# Designing a minibinder for a flavin reductase domain protein

The target is a flavin reductase domain FMN-binding protein from Gammaproteobacteria.

Target sequence: MFTNGVSVIITGTNDDYKAMSIAWVSQVEKRHLIVSAPKGAIATNLLLKHQLFSVNELGLGQEGIAKQFGGKDCIKNPITSPAKIKLTEHNVPIIVNCCSSTICKVINVVEINEQVLITAGIIDTIDGLQMSPLIFNKAAYFK

Starting binder: MLIRELRDEDVLVQLWRDDDGDYQVYITDLNDPSGVVSFGSYPNVTEAEARAAAARLLRRHGLDDFADRVEQ

Predicted structure:
């Protein structure tokens, strides 16, 4: 229905991190964004437990990274060129060399059917490379 | 550079060294429709240290056989 980018959300602590690809992310004003994430998913539950996560906007040409974290149908193909991941001063990993990475903290959570709508405050933004954003195309990524 | 890849019907484990010489281990639940990937990142360590850290993570996930194998 609406055009969305593709992002990877990363959360966790103590070198036990979880990541998943997600399209339903939007900045809603200068210091806040929203995420709609699958209710009951392991990464969603861990995000809500830790309250701290990164949102890593992927660029055109990073479809392989999107698939690496993109769900059951995508994980049949092993990682062939992994994302470069670095730990930040916030102890949340980011994907380097994407469009941008944003360190976020949960403010509010609302359930909507099989999704949770998460409002988050932006703690830090780490610029990536000058790239065109990767646009979500369900038919191209999920069959 | 892929250092190790281990798989059964439920789990894929990959140990990588990136072009900065840092190590990552990825643990993929092949049965989770959300596609969650658990991972560890180990900068500034030797390969032996990275294999040991990856094994500790795998044991935390109850994957003791994979943990033993990743240290070999």
């Amino acid at each position: 229905m609406f055009t969305n980018g593709v992002s990877v959300i990363i959360t966790g602590t103590n070198d036990d991190y979880k990541a998943m690809s997600i399209a339903w992310v939007s900045q809603v004003e200068k210091r806040h964004l929203i995420v709609s994430a699958p209710k009951g998913a392991i990464a969603t539950n861990l995000l809500l437990k830790h309250q701290l996560f990164s949102v890593n906007e992927l660029g055109l040409g990073q479809e392989g990274i999107a698939k690496q974290f993109g769900g059951k149908d995508c994980i049949k193909n092993p990682i062939t060129s992994p994302a470069k991941i670095k730990l930040t001063e916030h102890n949340v990993p980011i994907i380097v060399n994407c469009c941008s990475s944003t360190i976020c903290k949960v403010i509010n959570v609302v359930e909507i059917n099989e999704q949770v709508l998460i409002t988050a405050g932006i703690i830090d933004t780490i610029d990536g490379l000058q790239m065109s954003p990767l646009i979500f195309n369900k038919a191209a990524y999920f069959k | 550079m892929l250092i190790r890849e281990l798989r059964d019907e439920d789990v894929l484990v990959q140990l990588w060294r990136d072009d900065d010489g840092d190590y990552q281990v990825y643990i993929t639940d092949l049965n989770d429709p959300s596609g969650v990937v658990s991972f560890g990142s180990y900068p500034n360590v030797t390969e032996a240290e990275a294999r040991a850290a990856a094994a500790r993570l795998l044991r935390r996930h109850g994957l003791d056989d994979f943990a033993d194998r990743v240290e070999q």

The structures and outcomes described here were computed rather than measured, so they are plausible but untested predictions.

## The binder's sheet and its connecting loops

The first step, S34E, was flagged as probably indistinguishable in binding from the starting design, which remained the template, the best design so far. In a binder loop, Ser34 had only grazed the target's Met20, Ala41 and Gly71. The longer, charged glutamate formed a salt bridge with target Lys18, rested against Ala41 and Ile42, and hydrogen-bonded to the Ile42 backbone. Losses elsewhere may have offset this, since the binder's Trp16 came off target Ile79 and its Leu30 off Ile75.

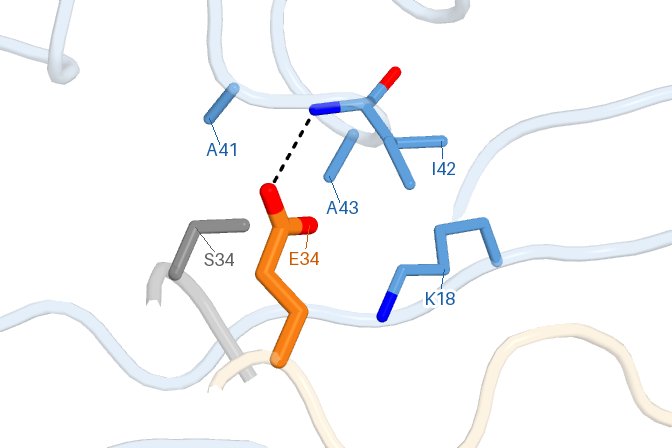
S34E beside Lys18, Ala41, Ile42 and Ala43, with the old side chain in gray, the new one in orange and target residues in blue. In every panel, a dashed line is a polar contact in that particular model; the text goes by what most predictions agree on, which may be fewer bonds.

Introducing D18E was predicted to lower binding. Asp18, on the binder's second strand, had made a salt bridge with target Lys86. Glutamate keeps the charge and adds just one methylene, yet the variant could not be placed reliably on the target, which left the cause unclear.

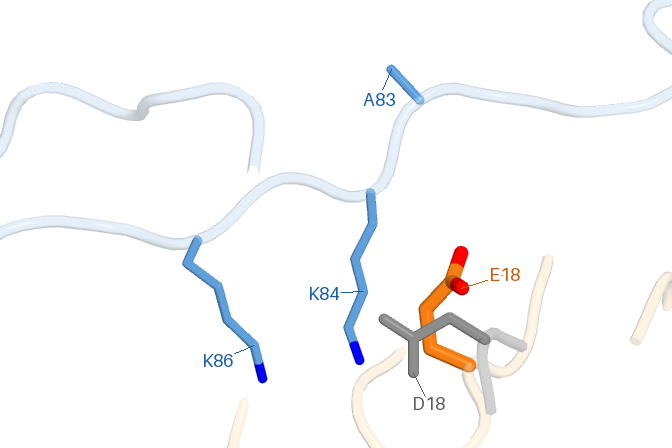
D18E with target residues Ala83, Lys84 and Lys86.

With F39W, the modelled complex formed far less readily. Phe39, on the binder's fourth strand, had nestled among the target's Ile10, Tyr17, Ala19, Ile85 and Pro93, while its backbone paired with that of Tyr17. The tryptophan variant had no dependable binding position. This largely hydrophobic pocket probably suits a phenyl ring and has little room for an indole.

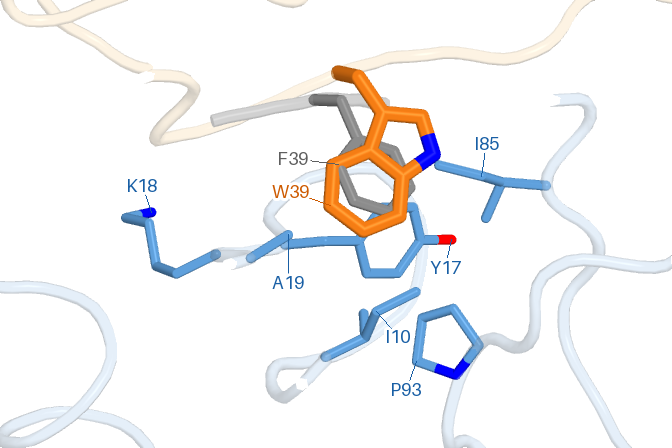
F39W among target residues Ile10, Tyr17, Ala19, Ile85 and Pro93.

The predicted grip of the D29E variant neither tightened nor loosened, and the template stayed. Neither residue at this position on the third strand kept up any contact with the target. The binder's Tyr26 slipped off target Ile85, at no apparent cost.

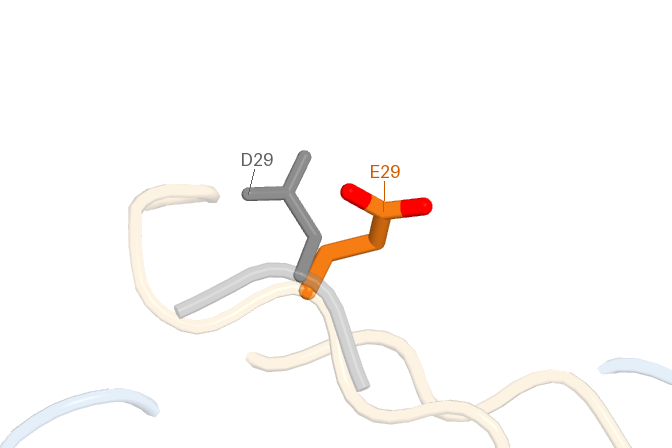
D29E, with no target residue near enough to be drawn.

The next step, F39K, came out as probably looser than the template. It replaced the ring that had filled the target's Ile10 and Ile85 pocket with a flexible, charged chain, and the binder's position became uncertain. Burying a charge among nonpolar groups is costly. Together with the tryptophan result, this suggested that the pocket selects for both shape and hydrophobicity.

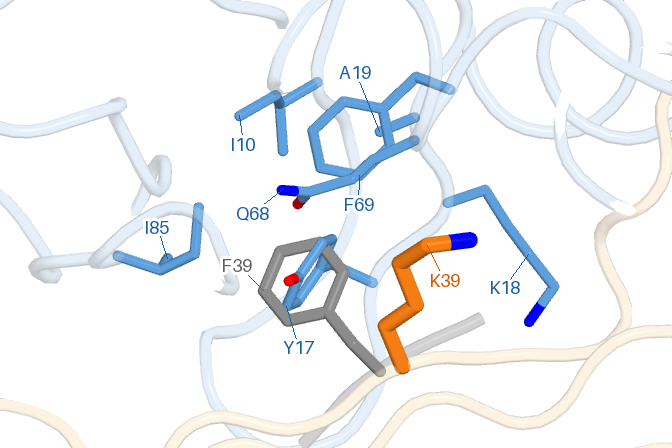
F39K with target residues Ile10, Tyr17, Ala19, Phe69 and Ile85.

Introducing D32S was expected to leave binding intact, and it was not kept. In the binder's loop, Asp32 had brushed the target's Ile42 and Lys72, and serine merely brushed Ile75 instead. The binder's Val37 lost its backbone hydrogen bond to target Ala19, while Phe39 gained contact with target Phe69. Position 32 itself appeared to contribute little.

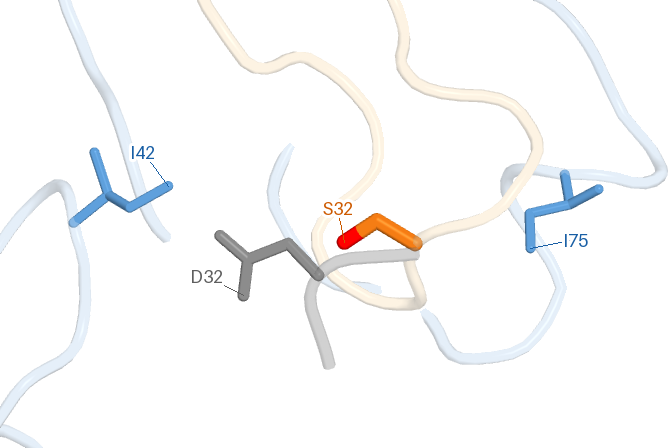
D32S near target residues Ile42 and Ile75.

With V36Y and F39W together, the complex was predicted to form less readily. The binder's Val36 had sat in a loop against the target's Lys18, Ile42 and Ala43, and Phe39 in its pocket. With both enlarged, no convincing arrangement emerged. F39W had already done badly alone, so this step said little about tyrosine at 36.

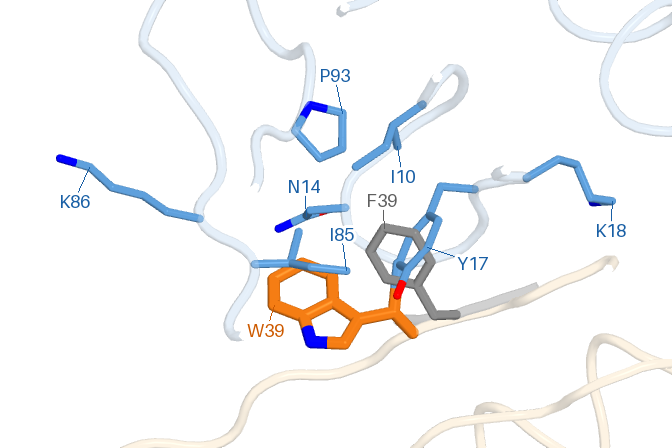
F39W in the double variant, with target residues Ile10, Tyr17, Ile85 and Pro93.

## The loops at 30 and 43, and the fourth strand

The computed grip of the L30E variant tightened, making it the new template. Leu30, in the loop after the binder's third strand, had leaned on target Ile75, and glutamate did the same, presumably through its methylenes. The changes lay elsewhere. The binder's Arg7 gained a hydrogen bond to the Ile75 backbone, Leu12 settled against that residue and Ser38 against target Lys18, although Trp16 left target Ile79. The benefit may have come from this reseating around Ile75.

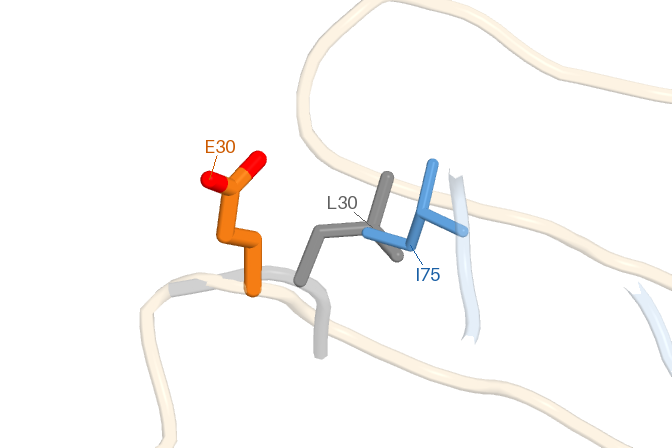
L30E next to target Ile75.

On this template, P43E was flagged as probably much looser. Pro43, in the loop after the binder's fourth strand, had made no lasting contact with the target, and the glutamate variant could not be positioned with confidence. Removing a proline frees the backbone, but the contacts offered no explanation for so large a drop.

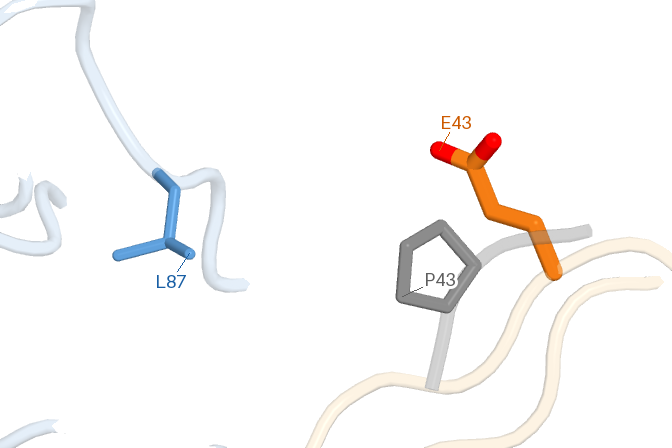
P43E near target Leu87.

Introducing D10E and G40H was predicted to weaken binding. Binder loop position 10 only skimmed target Ile75 with either acid. Gly40, on the fourth strand, had hardly touched the target's Asp15 and Tyr17, whereas histidine pressed on both and on Asn14, hydrogen-bonding to the Asn14 backbone. Meanwhile the binder's Val37 lost its backbone bond to target Ala19, Phe39 left Pro93, and Tyr42 left Asp15. The histidine may have pried the strand loose, though the two edits were not separated.

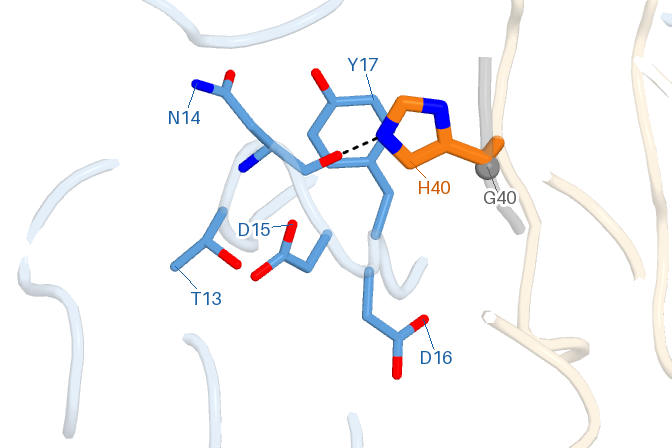
G40H with target residues Asn14, Asp15, Asp16 and Tyr17.

With G40E alone, the modelled complex also formed less readily, and no clear binding mode was found. Glutamate would bring a negative charge close to the target's Asp15 and Asp16. Since the histidine variant had also fared worse, the simpler inference was that this spot beside Phe39 needs glycine's small size or backbone freedom.

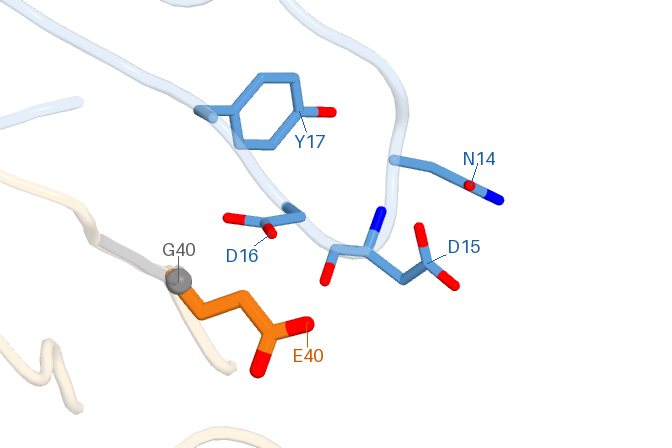
G40E with target residues Asn14, Asp15, Asp16 and Tyr17.

## The patch around target Ile75

The predicted grip of the L12K variant loosened. Leu12, on the binder's second strand, had covered the target's Ile75 and Pro78, a nonpolar surface well matched to a branched hydrocarbon. Lysine made only glancing contact with that loop. The binder's Gln14 also lost its hydrogen bond to the backbone of target Ile79, and Trp16 came off Thr80, suggesting that leucine helped hold the whole strand in place.

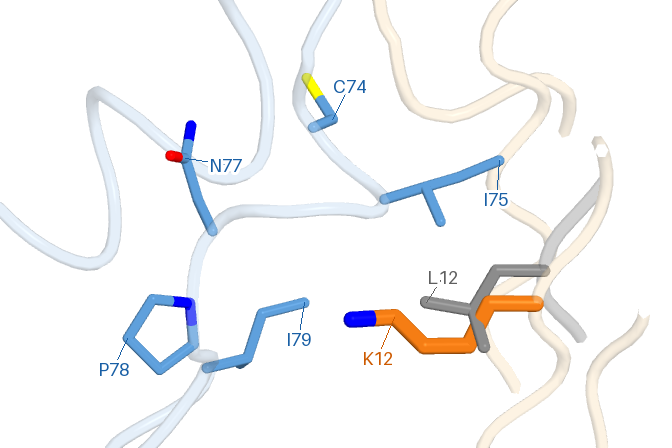
L12K along target residues Cys74, Ile75, Asn77, Pro78 and Ile79.

V11W, one residue earlier, was likewise judged probably looser than the template. The binder's Val11 had just reached target Ile75, and tryptophan found no stable contact at all. Neighbouring Leu12 lost its hold on Ile75, and Val36 shifted from target Ala43 toward Phe69. The extra bulk seemed to disturb the interface without adding to it.

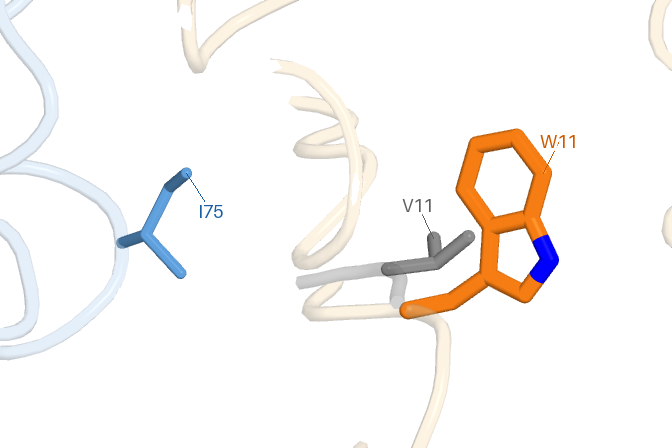
V11W near target Ile75.

Introducing R7K was expected to leave binding much as it was, so arginine stayed. From the binder's first strand, both residues hydrogen-bonded to the backbone of target Ile75. A long side chain ending in a hydrogen-bond donor was apparently enough here.

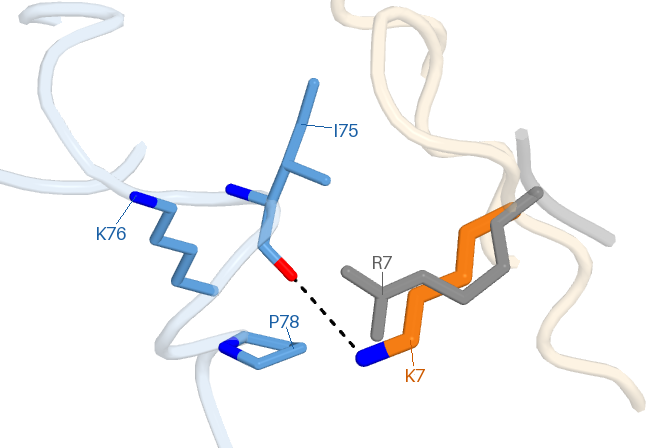
R7K with target residues Ile75, Lys76 and Pro78.

## The aromatic residues and nearby loops

With T28Y and S34E together, the complex was predicted to form far more readily, and the pair entered the template. Thr28, on the binder's third strand, had rested on target Ile75. Tyrosine laid its ring against the target's Gln68 and Cys74 and hydrogen-bonded to Gln68, using both its flat surface and its polar tip. At 34, glutamate replaced serine's faint contacts with packing on target Lys18 and Met20 and a salt bridge to Lys18. S34E had been neutral on the starting design, which hinted at a role for tyrosine, but neither edit was tested alone on this template.

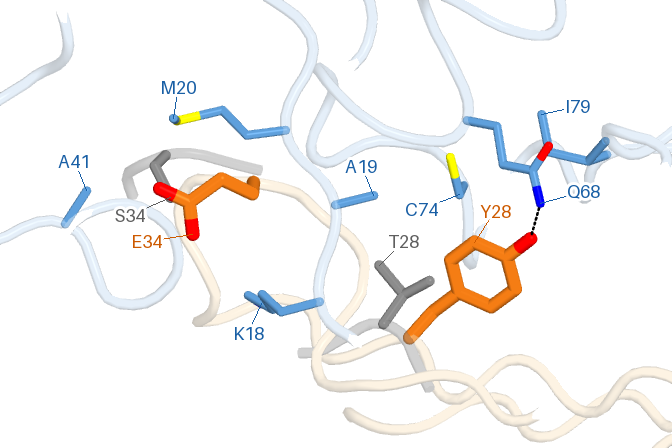
T28Y and S34E with target residues Lys18, Met20, Gln68, Cys74 and Ile79.

P43E was then tried again, and this time the modelled grip tightened greatly, so it was carried forward. In the updated template, the binder's Pro43 already lay against target Leu87. Glutamate kept that packing and added a hydrogen bond to the Leu87 backbone. The binder's Gln24 also reached target Ile85, Tyr28 reached Ile79 and Val36 reached Ile42, while the salt bridge from Asp18 to target Lys86 disappeared. The same edit had done much harm earlier, so its value may depend on the loop already being seated against Leu87.

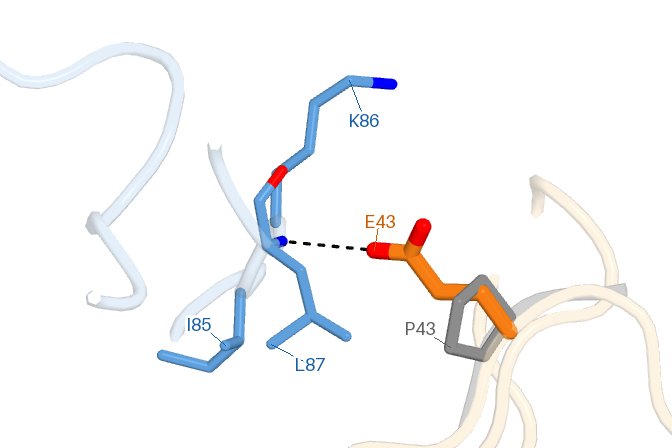
P43E with target residues Ile85, Lys86 and Leu87.

Y28T with S41A was flagged as probably far looser than the template. Returning to threonine gave up the binder's contacts with target Gln68 and Ile79, leaving it against Cys74 and Ile75. On the fourth strand, Ser41 had only skirted the target, and alanine packed on its Ile85. The binder's Val36 also withdrew from target Lys18 and Met20. Losing the tyrosine was a plausible cause, although an effect of S41A could not be excluded.

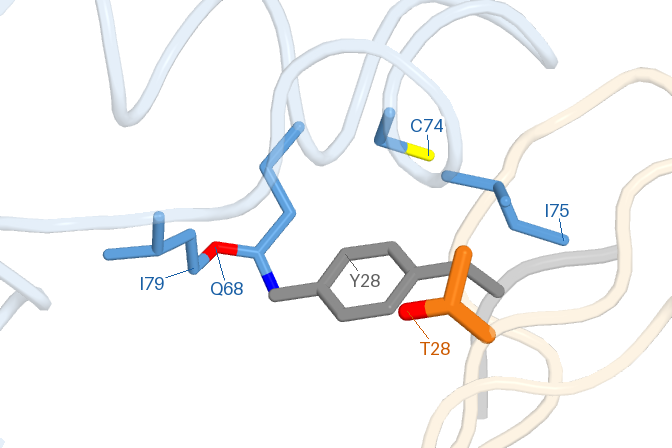
Y28T with target residues Gln68, Cys74, Ile75 and Ile79.

Introducing W16S was predicted to lower binding sharply. Trp16, on the binder's second strand, had spread its indole over the target's Thr80 and Pro82, and the small, polar serine held on to neither. The binder's Tyr28 also lost target Ile79, and Glu34 lost Pro38 and Ala41. A new salt bridge from Asp32 to target Lys18 evidently did not replace the broad aromatic surface.

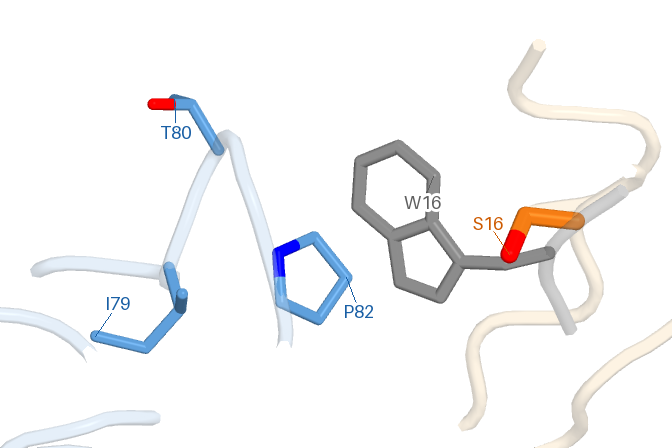
W16S with target residues Ile79, Thr80 and Pro82.

With Y26L and F39K, the computed complex formed far less readily. Tyr26, on the binder's third strand, had contacted the target's Phe69 and Pro82 and hydrogen-bonded to the Ala83 backbone. Leucine, with neither ring nor hydroxyl, met only Ile79. Lys39 kept the backbone pairing with target Tyr17 but turned toward Gln68 and Phe69, vacating the pocket. The binder's Asp18 and Asp22 gained salt bridges to target Lys84 without rescuing the design. F39K had hurt alone on the starting design, so the share due to Y26L remained unknown.

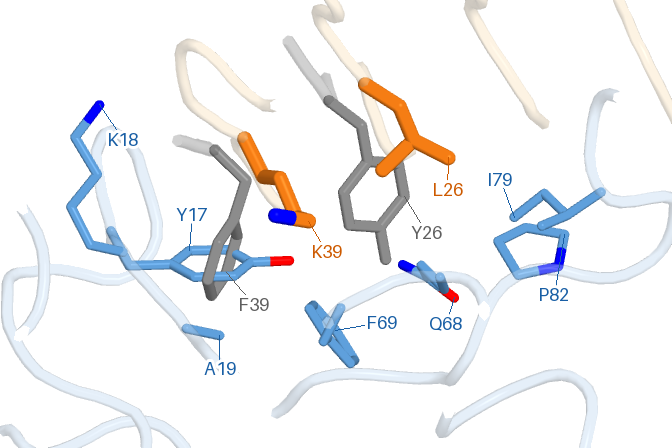
Y26L and F39K with target residues Tyr17, Gln68, Phe69, Ile79 and Pro82.

## The interface as a whole

The best design carried T28Y, L30E, S34E and P43E. It was predicted to bind far better than the starting design, with a confidently modelled interface.

Final binder: MLIRELRDEDVLVQLWRDDDGDYQVYIYDENDPEGVVSFGSYENVTEAEARAAAARLLRRHGLDDFADRVEQ

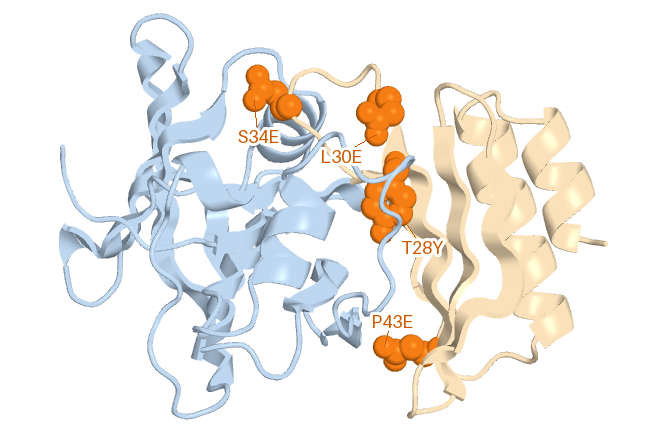
The whole final complex, with the target in pale blue, the binder in pale orange and the side chains that differ from the start as orange spheres.

The predictions favor a binder whose fourth strand pairs with the target's backbone, through Val37 to Ala19 and Phe39 to Tyr17. Position 39 should be a phenylalanine filling the pocket around target Ile10, Ile85 and Pro93, with glycine next to it at 40. Along the target's loop from Ile75 to Pro82, they favor a nonpolar leucine at binder position 12 and a broad tryptophan ring at 16, with arginine or lysine at 7 bonding to the Ile75 backbone. Tyrosines at 26 and 28 offer rings and hydrogen bonds near target Phe69 and Gln68, though the evidence for both came from paired edits.

At the edges, the predictions favor glutamate at binder position 30, at 34 in company with Tyr28, and at 43 in a design whose loop already meets target Leu87. Positions 29 and 32 tolerated the changes tried. The things to avoid are lysine at the nonpolar sites 12 and 39, extra bulk at 11, 39 or 40, a small residue at 16, and lengthening Asp18. New salt bridges repeatedly failed to make up for lost packing, so the modelled target is best served by filling its nonpolar surfaces closely and adding polar contacts around them.